Mutating an antibody Fv against a DUF3244 domain protein

The target was a DUF3244 domain-containing protein from a Flavobacteriaceae bacterium: MKKLLLIGFIFFAVISSGFSKSGLTIPVNQTFILGELNAKNYSAEFANVSEFKVLITIQSKTSAQILNELELQPNQKIKLFISKDEIAYFKNDNEQVVKVSLDLNKGVEGMRYIKEK

The starting Fv, numbered sequentially along its heavy (H:) and light (L:) chains, was: VH: EVQLQESGPSLVKPSQTLSLTCSVTGDSVSSSFWSWIRKFPGNKLEYMGYIRSDGSTVYHPSLKSRISITRDTSKNQHYLQLSSVTTEDTATYYCANSNLTYWGEGTLVTVSA VL: DIVLTQSPATLSVTPGDSVSLSCRASQSVRGLLHWYQQKSHESPRLLIKYVDQLDSGIPSRFSGSGSGTDFTLSINSVETEDFGMYFCQQSFLRLYTFGGGTKLEIK

Computed backbone of the complex, before any changes:
Amino acid sequence: MKKLLLIGFIFFAVISSGFSKSGLTIPVNQTFILGELNAKNYSAEFANVSEFKVLITIQSKTSAQILNELELQPNQKIKLFISKDEIAYFKNDNEQVVKVSLDLNKGVEGMRYIKEK
Amino acid sequence: EVQLQESGPSLVKPSQTLSLTCSVTGDSVSSSFWSWIRKFPGNKLEYMGYIRSDGSTVYHPSLKSRISITRDTSKNQHYLQLSSVTTEDTATYYCANSNLTYWGEGTLVTVSA
Amino acid sequence: DIVLTQSPATLSVTPGDSVSLSCRASQSVRGLLHWYQQKSHESPRLLIKYVDQLDSGIPSRFSGSGSGTDFTLSINSVETEDFGMYFCQQSFLRLYTFGGGTKLEIK
Repeated sequence: MKKLLLIGFIFFAVISSGFSKSGLTIPVNQTFILGELNAKNYSAEFANVSEFKVLITIQSKTSAQILNELELQPNQKIKLFISKDEIAYFKNDNEQVVKVSLDLNKGVEGMRYIKEK
Repeated sequence: EVQLQESGPSLVKPSQTLSLTCSVTGDSVSSSFWSWIRKFPGNKLEYMGYIRSDGSTVYHPSLKSRISITRDTSKNQHYLQLSSVTTEDTATYYCANSNLTYWGEGTLVTVSA
Repeated sequence: DIVLTQSPATLSVTPGDSVSLSCRASQSVRGLLHWYQQKSHESPRLLIKYVDQLDSGIPSRFSGSGSGTDFTLSINSVETEDFGMYFCQQSFLRLYTFGGGTKLEIK
């Protein structure tokens, strides 16, 4: 029963054995941020388990340039390879919550949510 | 599900503006990103740019002085305008969704005197 | 721009043969590499997304592999409906690019 966004904090805490696996709920008008404080390259496999698109933006930490923007369709799964010099944003522009399954190959520092307005 | 259809003139004279319409069904123009791609004679594909769900745009730098992508959310359409065309702009033009999983049928535009 | 180089330009085969098509990127595309089929007078059709994920409805004789800069589309036991053009496409940078294509034709 994981109604609370405490799942985001659990990502920090863990464990060197095996991959981190979590369910995320991204509230309306919010963005989940991955890797903001991270110092290592990592991979993230995530599945959109909701009926709504998820906007993913990859941004350079140093130049603030947007390197990529993509829409992950409902029920799609992808694996992203993300540099230590990049931040990943998962934006919910829908009028409903979106849910994603996230599988990381290592602990990733700097997970948090921001409210867009 | 999502369907896209290009429409517009098939013949454009040099120095004029090429104007095409993409009609979208099965999704809202204001809730997604939408792309324009063209295929030259000889099978070279070029990604021209896209319009975001908020109406802002990103264009290929080689086209930036001549290209405009706009939309009309009430008609559920988006548009391509390419100014100052030459015969080198002769191509089949496609509209597509953001991840290029849905494409229009394409429309051949010939630039000729 | 990321340049995608496909080889060979033309591949002549008999139905039932197994083939591999190559796509090489000028820089790492980090697994954001996709494959399309285009038959005469049709729009491109997505076959494989993210290197190795078959799109819905694509026959299992199609498969993809590779990483970084080198990618392969494989067709196990080519069928007559498979002849046409094949393009790779990268979505790592937001201004996408396509390979020059490989024509798969009957021998």

Every structure and binding outcome here came from computational prediction, not measurement.

The first variant combined H:Asp27Leu, H:Ser32Ile, H:Phe33Ile and L:Leu93Asp. In the starting design, the initial reference, H:Phe33 lay against the target's Leu55, Glu69 and Glu71, H:Ser32 hydrogen-bonded to Lys53, L:Leu93 grazed Leu67 and Asn68, and H:Asp27 had no stable partner. The result was a large predicted loss. No reliable complex emerged, so no single mutation could be blamed.

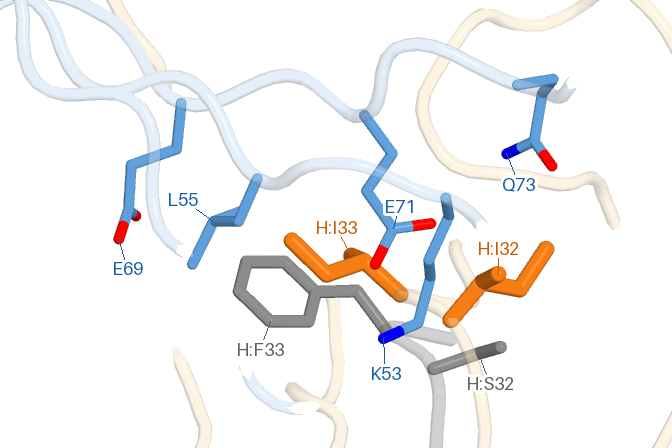
H:Phe33Ile and H:Ser32Ile near Lys53, Leu55, Glu69 and Glu71, with old side chains gray, new ones orange and target residues blue. Only one of the repeated predictions is pictured each time, with dashes for its possible hydrogen bonds; only those that persist from model to model count as bonds in the text.

Next, H:Phe33Tyr accompanied L:Phe92Leu, L:Leu93Ile and L:Arg94Gly in CDR-L3. L:Phe92 had bonded through its backbone to Asn68, while L:Arg94 leaned on Ile66 and paired backbones with Leu67. Computed binding went down. The tyrosine hydrogen-bonded to Glu69 and the glycine kept the Leu67 pairing, but losing the Ile66 packing and the bond from L:92 may have outweighed that.

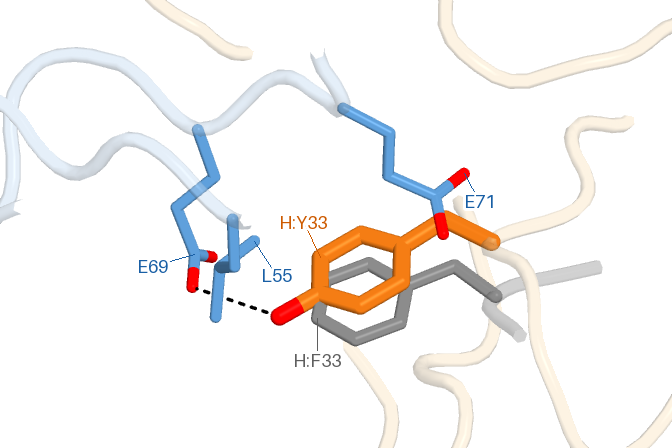
H:Phe33Tyr beside Leu55, Glu69 and Glu71.

H:Asp27Glu, H:Ser32Glu, H:Tyr50Glu and L:Arg30Glu put glutamate at four sites. H:Tyr50 had hydrogen-bonded to Glu69, and L:Arg30 had rested on Phe81 and formed a salt bridge with Glu86. This variant was expected to be a much weaker binder. Its placement was uncertain, but carboxylates facing Glu69 and Glu86 would plausibly be repelled.

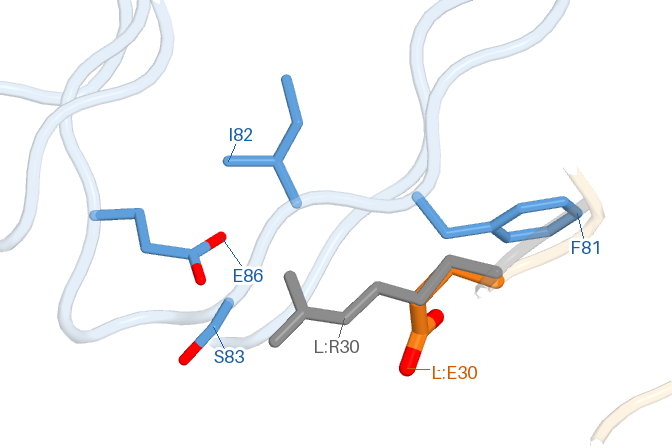
L:Arg30Glu near Phe81 and Glu86, with the variant laid onto the reference pose.

H:Phe33Leu, L:Gln53Asp, L:Leu93Pro and L:Arg94Gly removed the ring over Leu55, a glancing contact with Lys77, and side chains beside Ile66, Leu67 and Asn68. Predicted binding was sharply reduced. There was no dependable model, though proline next to glycine could have reshaped CDR-L3.

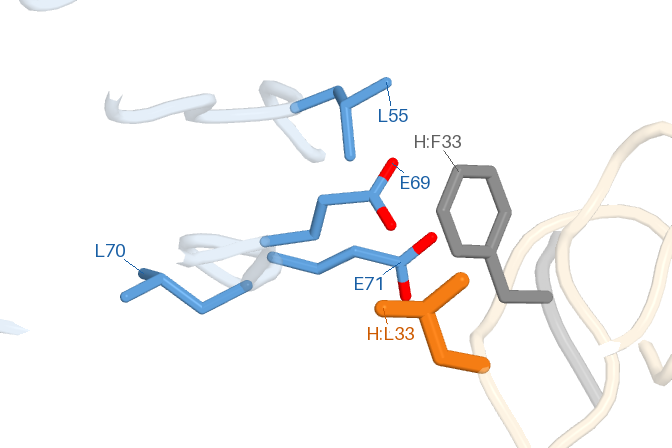
H:Phe33Leu near Leu55, Glu69 and Glu71.

H:Phe33Val was tried with H:Ser53Asn, H:Ser98Asn and H:Asn99Ala. H:Ser98 had hydrogen-bonded to Glu71, H:Ser53 had brushed Asp93, and H:Asn99 had skimmed Glu71, Gln73 and Gln76. The set was predicted to be severely damaging. The binding mode was unresolved; disturbing Glu71's neighbours was one possible cause.

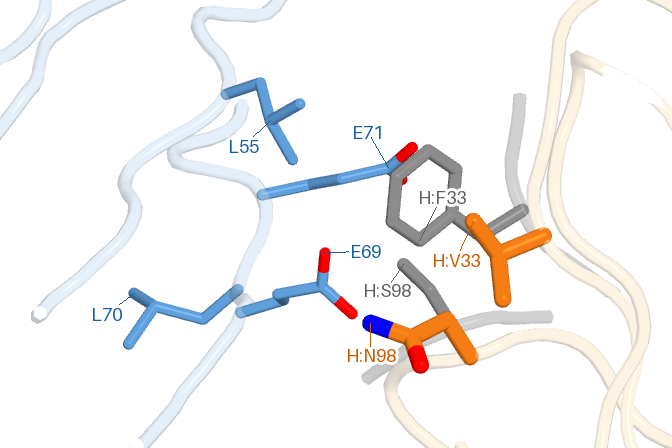
H:Phe33Val and H:Ser98Asn near Leu55, Glu69 and Glu71.

H:Ser53Thr, H:Asn99Ser, L:Leu93Thr and L:Tyr96Arg all altered marginal contacts, that of L:Tyr96 being with Glu69. Predicted binding improved, and this became the reference. H:Thr53 hydrogen-bonded to Asp93, and L:Arg96 to Asn68 and the Glu69 backbone. L:Arg94 traded its Leu67 bond for one to the Ile66 backbone. A long, positive hydrogen-bond donor probably suited this acidic strand, although its contribution was not isolated.

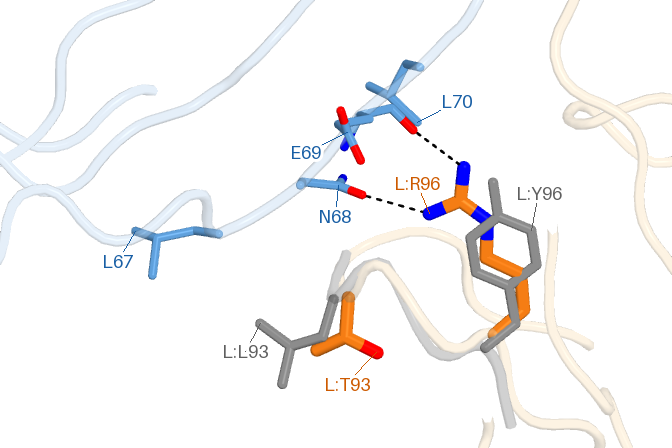
L:Tyr96Arg and L:Leu93Thr beside Leu67, Asn68 and Glu69.

On that background, H:Phe33Tyr, L:Phe92Leu, L:Thr93Asp and L:Arg96Ile changed the ring on Leu55 and Glu69 and three residues touching Asn68. Computed binding fell steeply. No trustworthy pose was found, but isoleucine could not have supplied the arginine's hydrogen bonds, and aspartate added negative charge near an acidic surface.

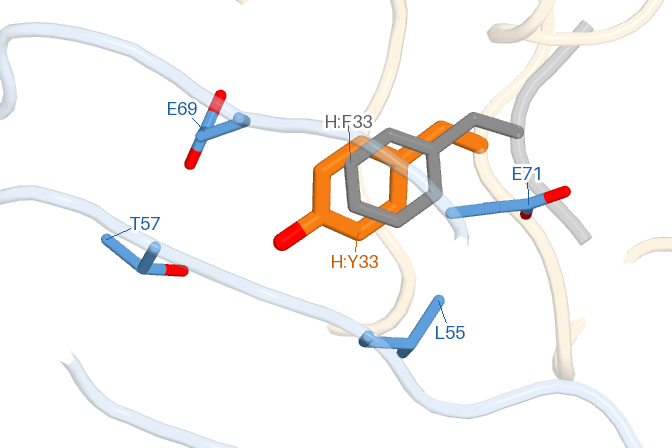
H:Phe33Tyr near Leu55, Thr57, Glu69 and Glu71.

L:Leu54Arg alone changed a CDR-L2 residue with no lasting target contact. It was predicted to be tolerated, with binding about unchanged, and was not kept. The arginine likewise found no partner, and new packing between L:Leu32 and Ile78 brought no evident benefit.

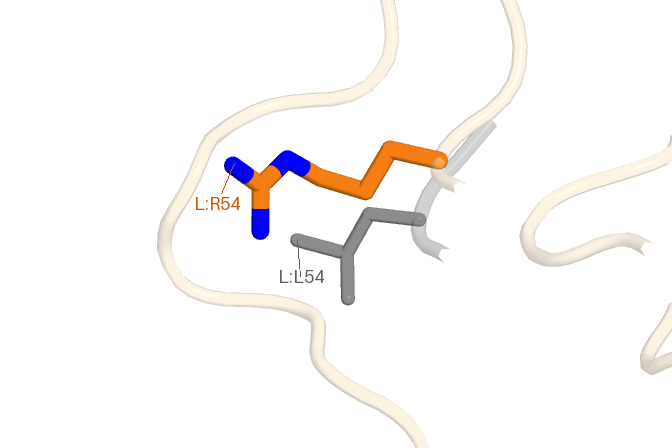
L:Leu54Arg, with no target residue close enough to draw.

Another single mutation, L:Phe92Asn, replaced a residue that held Asn68 through its backbone. It gave a predicted gain and became the reference. That bond persisted, and the differences lay elsewhere: H:Ser31 bonded to Lys53, L:Leu32 met Leu70, L:Lys49 replaced L:Tyr50 in bonding to Gln76, and L:Arg30 lost its packing against Phe81. The smaller, polar side chain may have let the Fv settle differently.

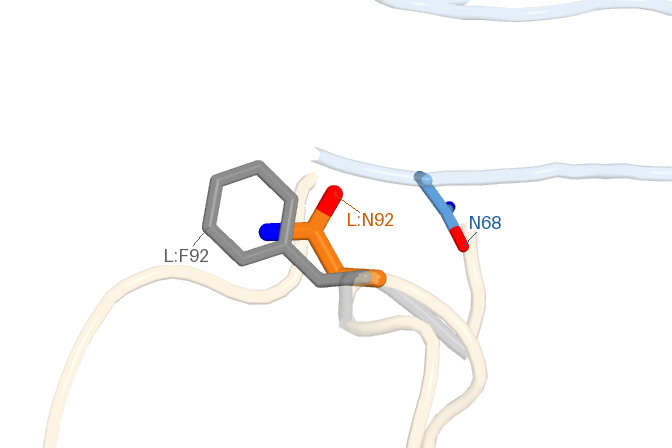
L:Phe92Asn beside Asn68.

H:Phe33Leu, H:Tyr50Arg, H:Ser98Tyr and H:Ser99Ala reworked the residues around Leu55, Glu69, Glu71 and Gln73. A large predicted loss followed. H:Arg50 formed a salt bridge with Glu69, but H:Leu33 made only faint contact, and H:Tyr98 engaged Glu69 instead of Glu71. The bonds from H:Ser31 and L:Lys49 also vanished. Added charge pairing apparently could not make up for a poorer fit.

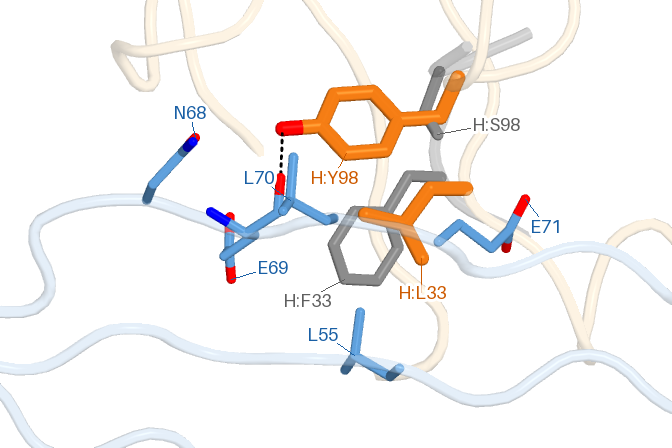
H:Phe33Leu and H:Ser98Tyr near Leu55, Glu69 and Glu71.

H:Asp27Ser, H:Phe33Ile, H:Ser99Val and L:Arg30Glu replaced light contacts with Lys53 and Gln73, the aromatic ring, and the arginine holding Glu86 and the Phe81 backbone. Predicted binding dropped heavily. The complex could not be modelled with confidence; ring loss and charge reversal were both suspects.

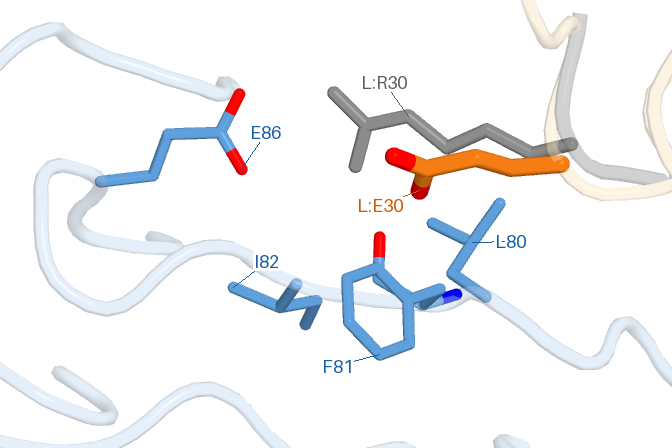
L:Arg30Glu near Phe81 and Glu86, with the variant superimposed on the reference pose.

H:Ser32Thr, H:Thr57Ala, H:Val58Tyr and L:Gly31Ile came next. H:Ser32 had bonded to Lys53 and L:Gly31 had just reached Lys79, while the other two had no regular contact. The combination was predicted to be advantageous and became the reference. H:Thr32 bonded to Glu71, L:Ile31 nestled against Leu80, and L:Arg94 gained backbone bonds to Leu67 and Asn68. H:Ala57 and H:Tyr58 stayed clear of the target, so the new hydrophobic contact and Glu71 bond were the likelier contributors.

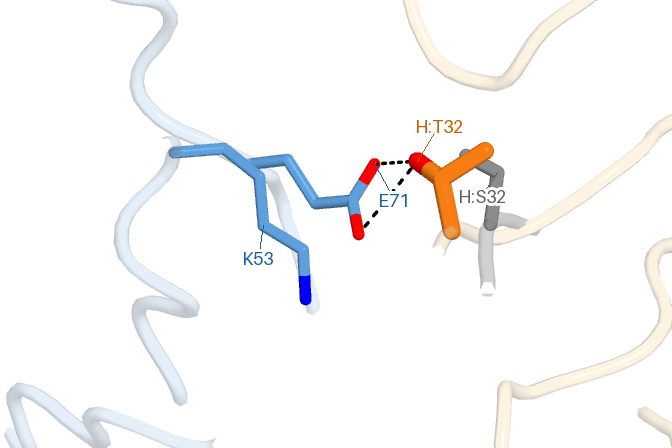
H:Ser32Thr with Lys53 and Glu71.

L:Asn92Phe restored the original ring at the position bonded to Asn68. Computed binding went down sharply. The backbone bond survived, but L:Ile31 left Leu80, and L:Lys49 and L:Gln53 lost their bonds to Gln76. This supported the idea that the side chain at L:92 influenced how the light chain sat.

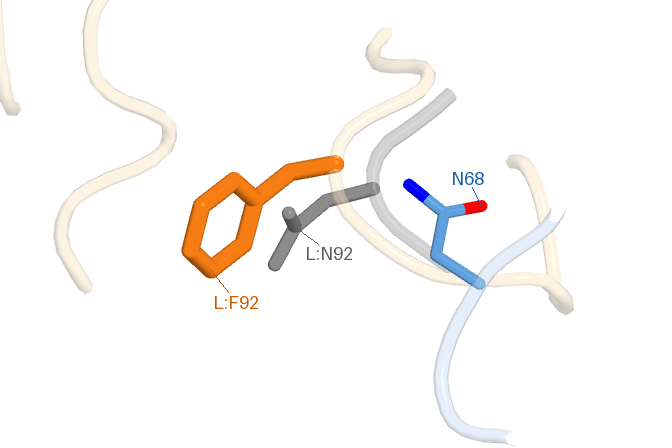
L:Asn92Phe beside Asn68.

H:Phe33Leu was then tested alone, removing the ring that spanned Leu55, Glu69 and Glu71. This was expected to be a weaker binder. Leucine kept only Leu55, and H:Ser98 lost Glu71, while CDR-H1 made new contacts with Lys53, including a salt bridge from H:Asp27. The broad ring probably covered the glutamate side chains in a way leucine could not.

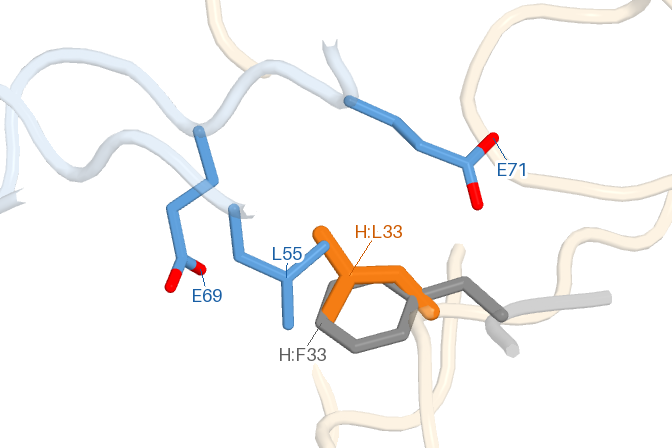
H:Phe33Leu near Leu55, Glu69 and Glu71.

H:Tyr50Ile, H:Arg52Gln, H:Asp54Leu and L:Tyr50Asp followed. H:Tyr50 and H:Arg52 had held Glu69 by hydrogen bond and salt bridge, L:Tyr50 had covered Gln76 and Ile78, and H:Asp54 had no consistent partner. Predicted binding was greatly reduced. No credible arrangement emerged, perhaps because Glu69 lost key partners and Ile78 its aromatic cover.

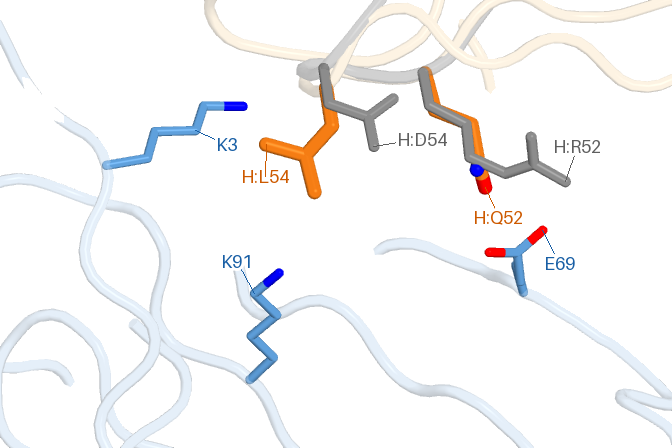
H:Asp54Leu and H:Arg52Gln with Lys3, Glu69 and Lys91, the variant laid onto the reference pose.

H:Thr32Ser, L:Asp55Glu, L:Asn92Phe and L:Arg94Met changed a Glu71 partner, a non-contacting residue, and two residues bonded along Ile66 to Asn68. Together they were predicted to be strongly damaging. H:Ser32 returned to Lys53, L:Met94 packed against the strand without hydrogen-bonding, and L:Ile31 shifted from Leu80 to Lys79. L:Asn92Phe had caused a large predicted loss by itself, so the others' cost was unclear.

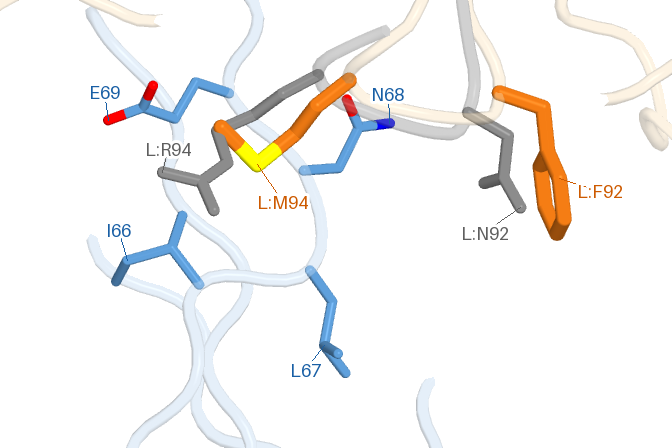
L:Arg94Met and L:Asn92Phe along Ile66, Leu67, Asn68 and Glu69.

H:Phe33Ala, H:Arg52Lys, H:Ser99Gly and L:Arg96Leu altered three residues touching Glu69 and one grazing Gln73. Computed binding fell far below the reference. With no convincing pose, the reason remained tentative, but lysine's retained charge seemed insufficient once the ring and the bonds from L:Arg96 were gone.

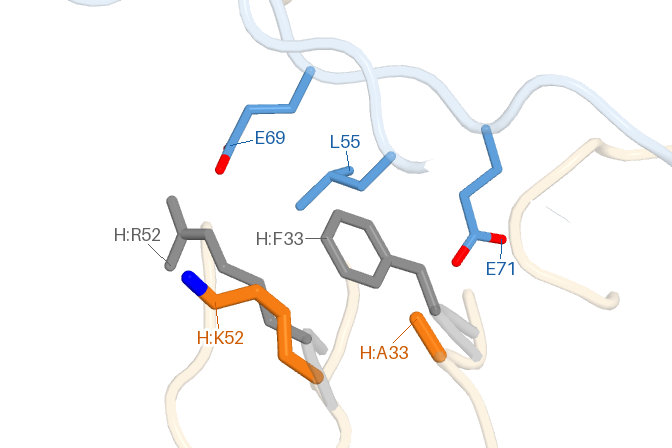
H:Phe33Ala and H:Arg52Lys near Leu55, Glu69 and Glu71, with the variant superimposed on the reference pose.

The best design carried H:Ser32Thr, H:Ser53Thr, H:Thr57Ala, H:Val58Tyr, H:Asn99Ser, L:Gly31Ile, L:Phe92Asn, L:Leu93Thr and L:Tyr96Arg. It had a confidently modelled interface and a large predicted gain over the start: VH: EVQLQESGPSLVKPSQTLSLTCSVTGDSVSSTFWSWIRKFPGNKLEYMGYIRTDGSAYYHPSLKSRISITRDTSKNQHYLQLSSVTTEDTATYYCANSSLTYWGEGTLVTVSA VL: DIVLTQSPATLSVTPGDSVSLSCRASQSVRILLHWYQQKSHESPRLLIKYVDQLDSGIPSRFSGSGSGTDFTLSINSVETEDFGMYFCQQSNTRLRTFGGGTKLEIK

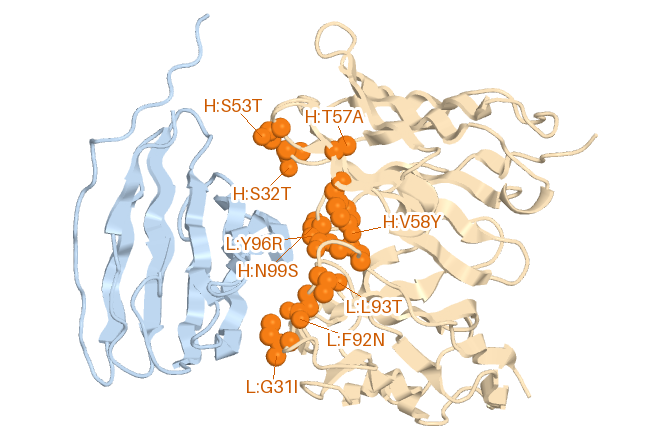
The final complex, with the target pale blue, the binder pale orange and side chains differing from the start as orange spheres.

The predictions favored a binder that gripped the target strand from Ile66 to Glu71. On the heavy chain, this meant phenylalanine at H:33 over Leu55 and the glutamates, H:Tyr50 and H:Arg52 on Glu69, and small hydroxyl side chains at H:32 and H:98 for Glu71 and at H:53 for Asp93. On the light chain, it meant asparagine at L:92 and arginines at L:94 and L:96 bonding along the strand, hydrophobic L:Ile31 and L:Leu32 on Leu80, L:Tyr50 on Ile78, polar partners for Gln76, and L:Arg30 opposite Glu86.

The clearest things to avoid, each tested alone, were leucine at H:33 and phenylalanine at L:92. Mixed variants also argued, less directly, against other non-aromatic residues at H:33, acidic side chains facing Glu69 or Glu86, and removing the CDR-L3 arginines.